A phenylalanine on a loop of the target, a thiamine-binding protein domain-containing protein, offered an aromatic face to the binder, a nanobody of 125 residues. Every structure and binding outcome described here was computed, not measured.

Target sequence: MRLRVEFTTEPFDLDEAPPHALVAREVIEGAELDAVDVGPFGNTVEGGADSVLTAVDALLRKALDAGATRVSLQVNVIGEEEGG

Starting nanobody, numbered sequentially along the chain: QVQLVETGGGLVQAGGSLRLSCAASGRTLSIYIMAWFRQAPGTEREFVALIARLGGTAYADSVKGRFVISRDNDKNMAYLQMNSLKSEDTAIYYCGALKDSSSWGKGWPDDIDYWGQGTQVTVSS

Co-folded model of the target and the binder:
Amino acid sequence: MRLRVEFTTEPFDLDEAPPHALVAREVIEGAELDAVDVGPFGNTVEGGADSVLTAVDALLRKALDAGATRVSLQVNVIGEEEGG
Amino acid sequence: QVQLVETGGGLVQAGGSLRLSCAASGRTLSIYIMAWFRQAPGTEREFVALIARLGGTAYADSVKGRFVISRDNDKNMAYLQMNSLKSEDTAIYYCGALKDSSSWGKGWPDDIDYWGQGTQVTVSS
Repeated sequence: MRLRVEFTTEPFDLDEAPPHALVAREVIEGAELDAVDVGPFGNTVEGGADSVLTAVDALLRKALDAGATRVSLQVNVIGEEEGG
Repeated sequence: QVQLVETGGGLVQAGGSLRLSCAASGRTLSIYIMAWFRQAPGTEREFVALIARLGGTAYADSVKGRFVISRDNDKNMAYLQMNSLKSEDTAIYYCGALKDSSSWGKGWPDDIDYWGQGTQVTVSS
């Protein structure tokens, strides 16, 4: 089973990455994932379910510890027929 | 291709309110970050507000506490509620849609993929 997770950590900062965004980025860039897209207003990761869920657990813990007041996530199962 | 059309602009007295709408056609807005910018004559287009795909928001300091951005992905709409309007808010307001954002700081507006044509807001004293 492969997953796509989109997530944000808030509050946003338009001028520079806040500490919670930096730690979340470190988690997902250090994980074994098939695709990673990082940005100031949204992040997307794809991979095998175990790798993705392990990364999600870590990013939640570290982002909240680093000062995020909200973390939002959307998790989708992806695949040719099941994603359709 | 996404087409964006702003509505809701007009003339309003200082202290009043307006609600701007941004309607999209072509593709669903759910995959975009939505933003509002404004431009007064003789100035550069300036950021007003954004709303991320998952609902997180950010505002320019000049509008914080007075403006509220929102979205309704089911209706393919983004909104800007403008309260306590001042003469300094007079401008053409543009909505923008951004699929991917790659940079922090002032570079990110260059990543906007689609702009609306704009709607005039005029605040009289």

That phenylalanine, Phe41, formed a hydrophobic patch with the target's Phe12 and Leu14, covered by binder residues Ile33, Phe47, Leu50, Ala52, Ala58 and Trp108. From CDR2, Arg53 and Leu54 reached the target's strands, while Trp104 in CDR3 lay against its loops around Pro18 and Pro40.

## Round 1: Gly105Glu

The Gly105Glu variant showed essentially unchanged predicted binding. In CDR3, glycine had made backbone hydrogen bonds with the target's Leu14 and Asp15, whereas glutamate found no lasting contact. Those bonds seemed dispensable here, and the starting design remained the running best.

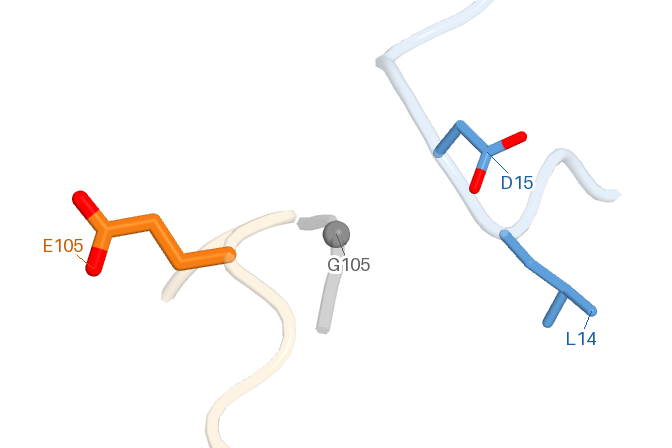
Gly105Glu beside target Leu14 and Asp15, with the old side chain gray, the new one orange and target residues blue. These views use one predicted model apiece and draw its polar contacts as dashes; some don't hold up in repeat predictions, and the text doesn't count them.

## Round 2: Arg53His and Ser102Asp

With Arg53His and Ser102Asp, the binder's modelled hold was far weaker. Arg53 had packed against the target's Glu6 and formed a salt bridge with it; the shorter, mostly neutral histidine only brushed Glu6 and Gly42. In CDR3, Asp102 lost serine's faint touch on target Pro40. The broken salt bridge was the likelier cause, though neither swap was tested alone.

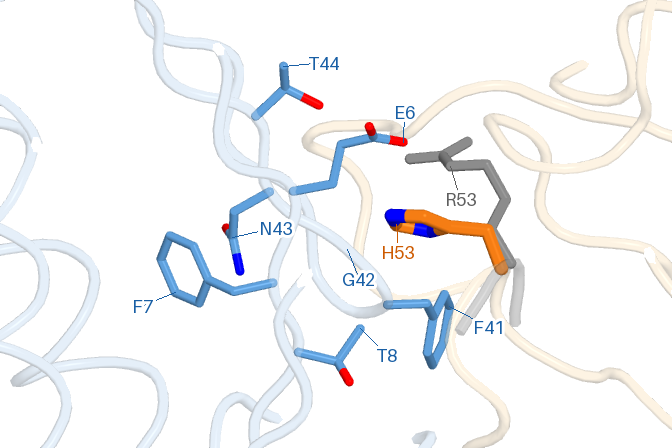
Arg53His near target Glu6, Phe41 and Gly42.

## Round 3: Gly105Ser

Gly105Ser strengthened predicted binding and entered the running best. Like glutamate, serine gave up the backbone bonds and made no steady contact itself. The binder's Ser101 and Trp104 now packed against target Phe41, while Ile33 left it and Trp104 left target Glu16 and Ala17. The benefit may have come from CDR3 settling differently.

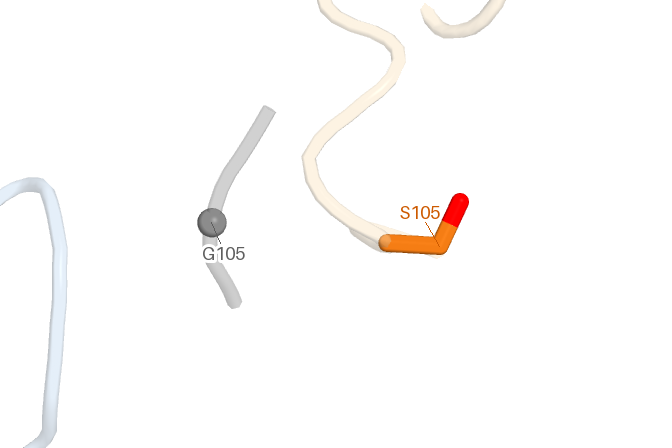
Gly105Ser, with the old binder laid onto the new pose and no target residue close enough to draw.

## Round 4: Tyr59Trp and Ser102Gly

Taking on Tyr59Trp and Ser102Gly brought a loss of predicted binding. Position 59 in CDR2 only grazed target Leu14 with either ring. Gly102 replaced serine's glancing contacts with a backbone hydrogen bond to target Asp37, but Ser101 came off target Phe41. That loss, or a floppier loop, may have outweighed the new bond.

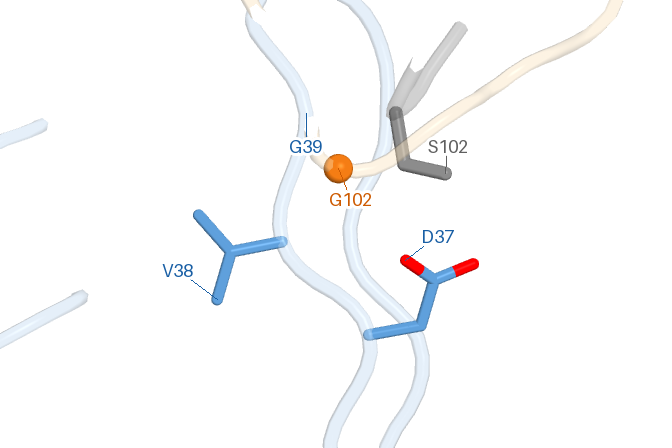
Ser102Gly beside target Asp37, Val38 and Gly39.

## Round 5: Asp100Asn

According to the model, Asp100Asn likely had no effect on binding. In CDR3, aspartate had sat near the like charge of target Asp37; neutral asparagine hydrogen-bonded to it and to the target's Gly42 backbone. However, the packing shifts of round 3 reversed, perhaps cancelling the benefit, and the swap was set aside.

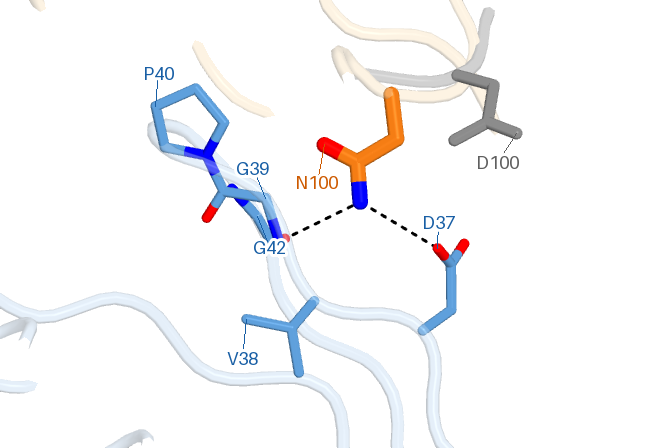
Asp100Asn near target Asp37 and Gly42.

## Round 6: Pro109Arg

The Pro109Arg variant also showed about the same computed binding. Proline at this CDR3 position had no steady partner, while arginine reached target Asp15 to form a salt bridge. Again the round 3 packing reverted, and the running best stood.

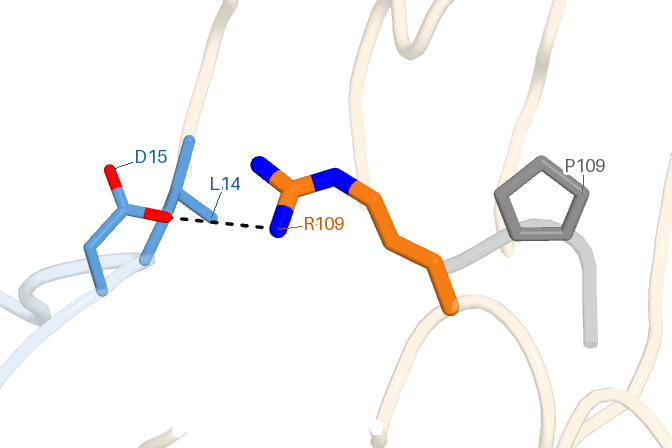
Pro109Arg near target Leu14 and Asp15, with the old binder laid onto the new pose.

## Round 7: Leu54Phe

In the Leu54Phe variant, the predicted hold was much weaker. Leucine had nestled against the target's strand residues Glu6, Phe7, Ser72 and Leu73. The ring kept only Ser72 and shifted toward Gln74, and the binder's Ala52 lost target Phe41. Shape apparently mattered here as well as hydrophobicity.

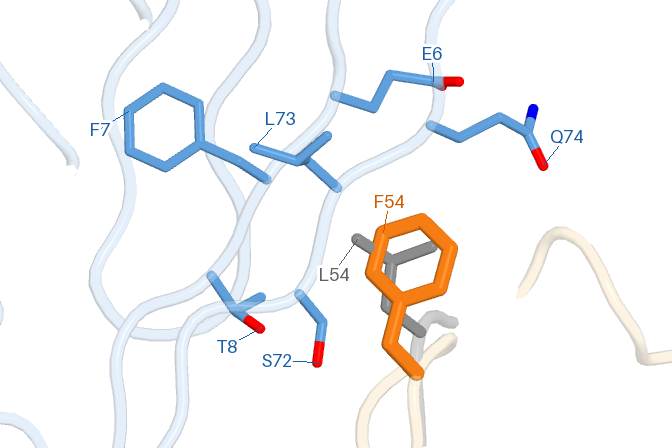
Leu54Phe against target Glu6, Phe7, Ser72, Leu73 and Gln74.

## Round 8: Leu54Arg

Leu54Arg sharply weakened predicted binding, and the model could not place the binder reliably. A long, charged side chain presumably could not reproduce leucine's compact fit against the strands, even with target Glu6 nearby.

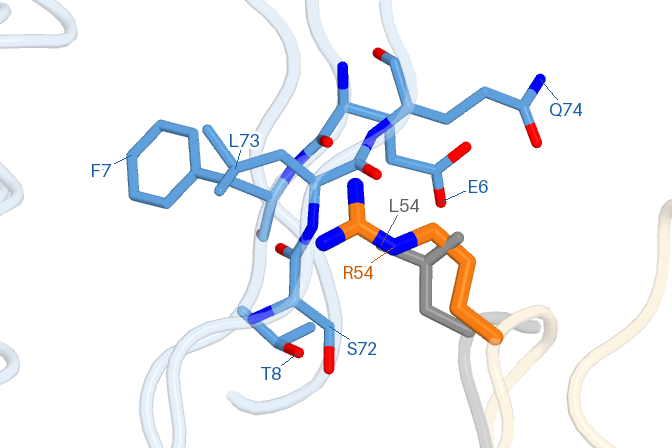
Leu54Arg, laid onto the earlier design's pose, near target Glu6, Phe7, Ser72 and Leu73.

## Round 9: Ser105Gly and Pro109Arg

Adopting Ser105Gly with Pro109Arg gave no real change in modelled binding. Glycine restored the backbone bonds to target Leu14 and Asp15, but Arg109 merely grazed Leu14 and formed no salt bridge. Ser101 and Trp104 left target Phe41 as Ile33 returned to it. Neither swap was kept.

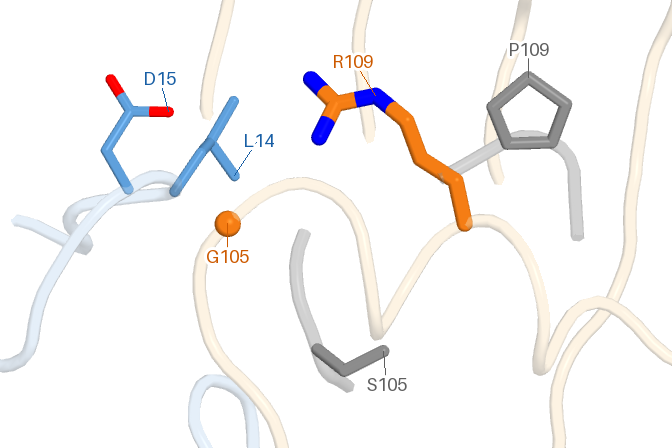
Ser105Gly and Pro109Arg near target Leu14 and Asp15, with the old binder laid onto the new pose.

## Round 10: Leu50Glu

By the model's account, Leu50Glu likely diminished binding severely. Leu50 in CDR2 had packed against the target's Phe12 and Phe41, and with glutamate no trustworthy pose emerged. Burying a carboxylate against aromatic rings is costly, which probably explained the drop.

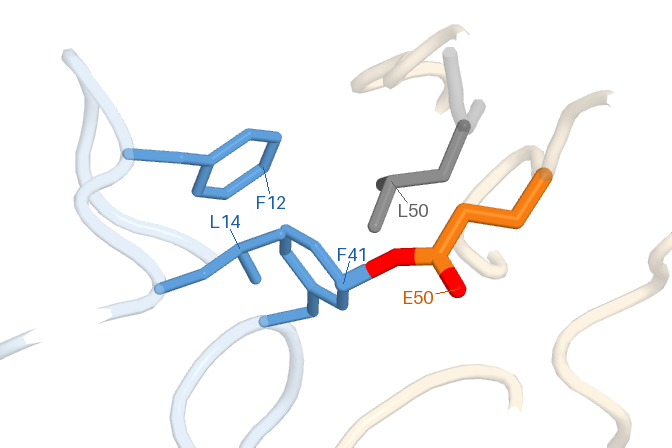
Leu50Glu facing target Phe12, Leu14 and Phe41.

## Round 11: Asp100Asn and Ser105Gly

The variant with Asp100Asn and Ser105Gly showed unchanged predicted binding. Asn100 again bonded to target Asp37 and Gly42, and Gly105 to target Leu14 and Asp15, while Ser101 and Trp104 came off target Phe41. Extra hydrogen bonds were not enough to displace the running best.

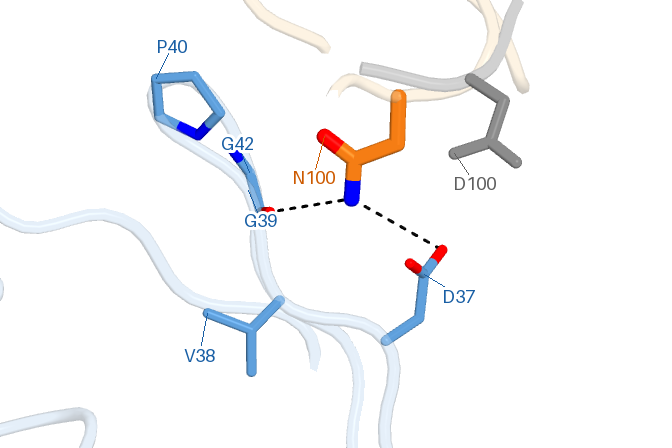
Asp100Asn beside target Asp37 and Gly42.

## Round 12: Leu50Asn and Leu54Trp

With Leu50Asn and Leu54Trp, the computed hold was far weaker, and the pose was uncertain. One swap put a polar amide where leucine had covered target Phe12 and Phe41; the other brought a bulky ring to the strands. Given the earlier swaps at these positions, either could have been responsible.

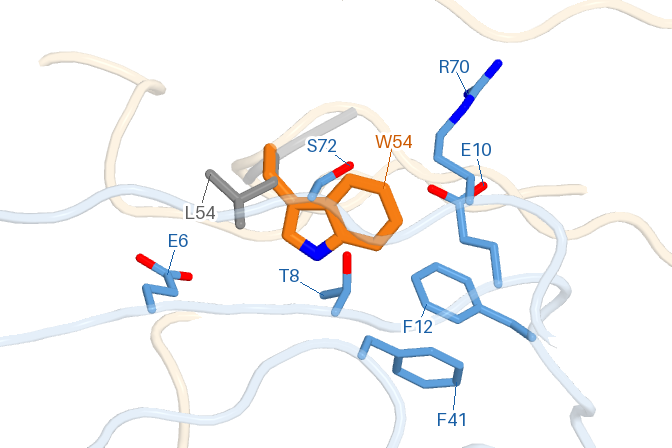
Leu54Trp, laid onto the earlier design's pose, near target Glu6, Thr8 and Ser72.

## Round 13: Asp100Asn and Pro109Arg

Together, Asp100Asn and Pro109Arg strengthened predicted binding and joined Ser105 in the running best. Asn100 replaced the like-charge clash with hydrogen bonds to target Asp37 and Gly42. Arg109, unlike proline, paired with target Asp15 and bonded to the Leu14 backbone. Trp104 left target Phe41 but gained a backbone bond with target Glu16. Neither swap had helped alone, so securing CDR3 on both sides may have been what counted.

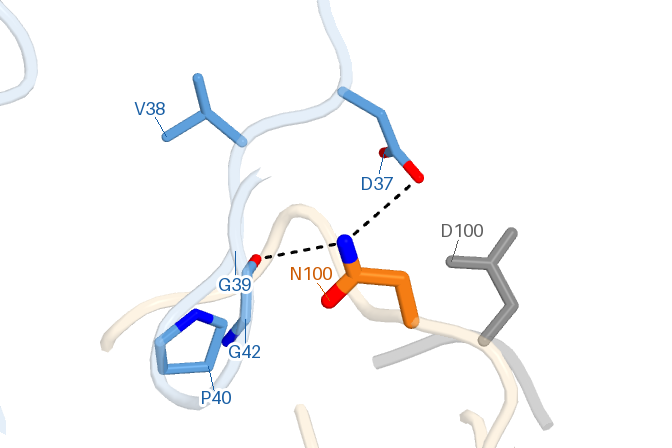
Asp100Asn with target Asp37, Pro40 and Gly42.

## Round 14: Ser105Gly

Applied to this running best, Ser105Gly brought a loss of predicted binding. Serine had only brushed target Leu14 and Asp15, and glycine bonded to both backbones. Yet Trp108 and Arg109 lost their hydrogen bonds to Leu14, and Trp104 traded its bond with target Glu16 for one with Asp13. Glycine's effect seemed to depend on the rest of the loop, and serine stayed.

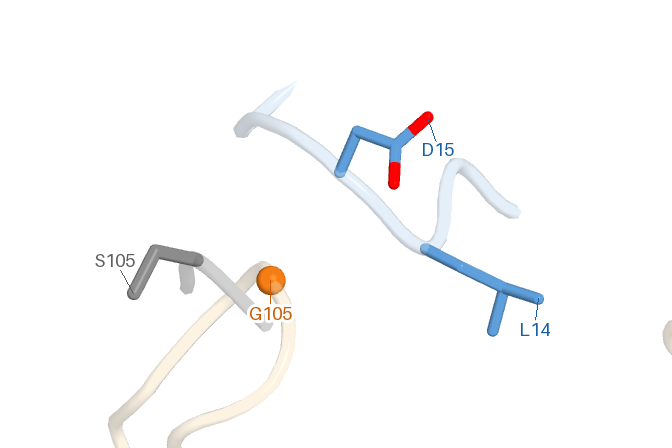
Ser105Gly next to target Leu14 and Asp15.

## Round 15: Ser102Tyr and Arg109Lys

The model suggested that Ser102Tyr with Arg109Lys likely diminished binding. Where serine had grazed target Val38, tyrosine packed against and bonded to Asp37, while Asn100 lost its packing there. Lysine kept the charge but neither of arginine's links to target Leu14 and Asp15. The guanidinium's reach may have been missed, though Tyr102 could share the blame.

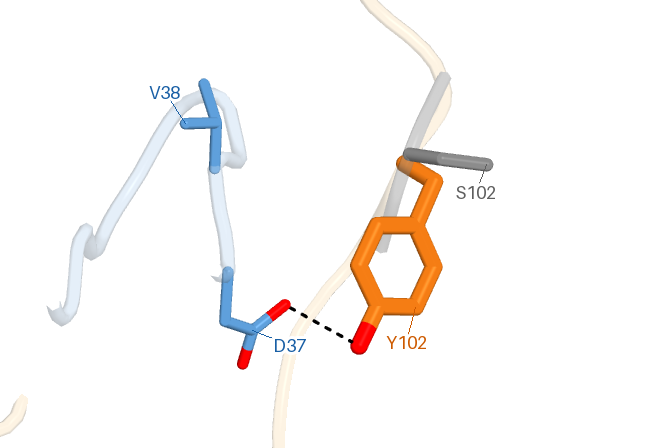
Ser102Tyr beside target Asp37 and Val38.

## Round 16: Ser101Arg and Ser103Thr

The variant with Ser101Arg and Ser103Thr showed poorer predicted binding. Both CDR3 positions still just skimmed the target around Pro40. However, Asn100 lost its grip on target Asp37, and Trp104 its backbone bond to target Glu16, suggesting that the larger side chains disturbed their neighbours.

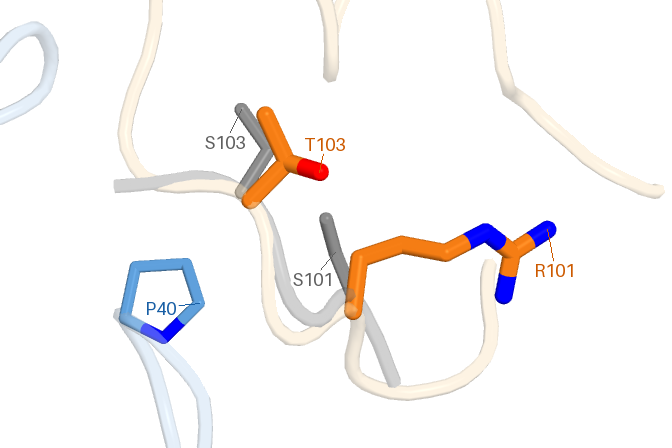
Ser101Arg and Ser103Thr near target Pro40.

## Round 17: Thr57Asn and Tyr59Ile

With Thr57Asn and Tyr59Ile in CDR2, the modelled hold was weaker. Asn57 grazed target Glu10 and Phe12 as threonine had, and Ile59 lost tyrosine's faint contact with target Leu14. Such small differences did not explain the decline.

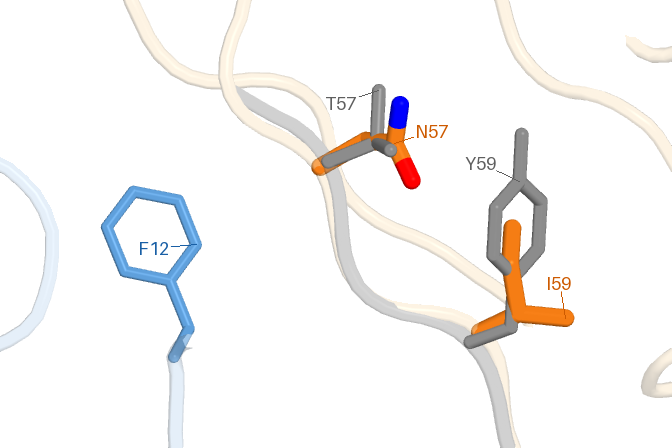
Thr57Asn and Tyr59Ile near target Phe12.

## Round 18: Ser105Gly and Ile112Phe

Ser105Gly with Ile112Phe strengthened predicted binding, and both entered the running best. Gly105 replaced serine's light touch with a backbone bond to target Asp15, while Ala52 lost target Phe41 and Trp104 lost its backbone bond to target Glu16. Position 112 in CDR3 made no steady target contact before or after. Since Ser105Gly alone had hurt in round 14, Phe112 appeared to make the difference, perhaps by supporting the loop, though the contacts did not show how.

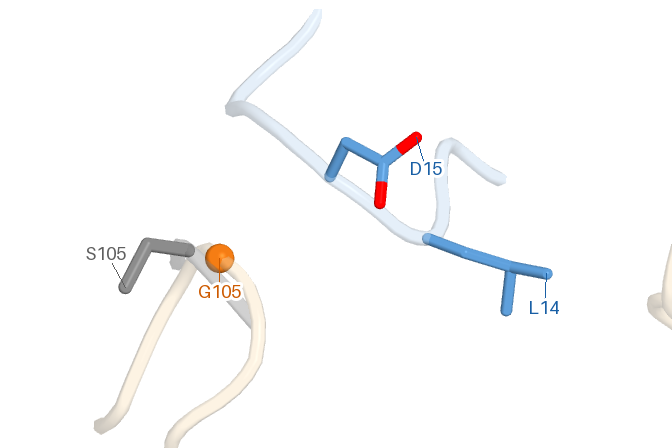
Ser105Gly alongside target Leu14 and Asp15.

## What this target wants

The round 18 design was the best overall, with a confidently modelled interface and far better predicted binding than the start. It carried Asp100Asn, Pro109Arg and Ile112Phe, with position 105 back at glycine.

Final sequence: QVQLVETGGGLVQAGGSLRLSCAASGRTLSIYIMAWFRQAPGTEREFVALIARLGGTAYADSVKGRFVISRDNDKNMAYLQMNSLKSEDTAIYYCGALKNSSSWGKGWRDDFDYWGQGTQVTVSS

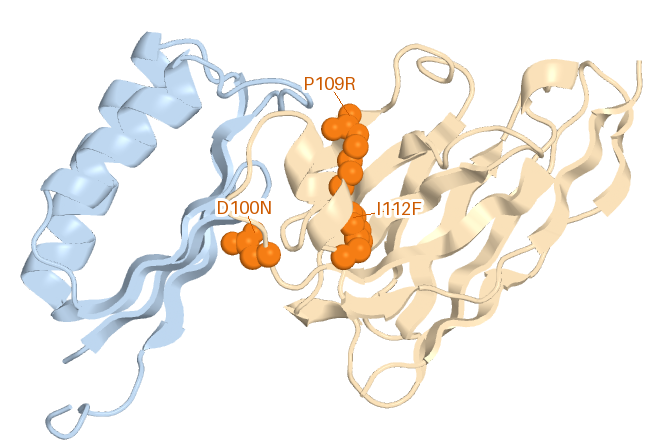
The whole final complex, with the target pale blue, the binder pale orange and side chains that differ from the start as orange spheres.

The predictions favored hydrophobic cover over the target's Phe12, Leu14 and Phe41, supplied by binder Leu50 with Ile33, Phe47, Ala52, Ala58 and Trp108. They favored a compact leucine at 54 against the strands and, less certainly, arginine at 53 opposite target Glu6. Trp104 spanned the target's loops throughout, though it was never swapped.

In CDR3, they favored a neutral amide at 100 facing target Asp37, combined with arginine at 109, although the latter's salt bridge to Asp15 was not among the final design's steady contacts. Position 105 did best small: serine with Ile112, or glycine with Phe112. The predictions argued against charge or polarity at 50 and against bulk or charge at 54, and no variant altering 57, 59 or 101 to 103 helped. A new hydrogen bond seldom paid unless the rest of the loop kept its fit.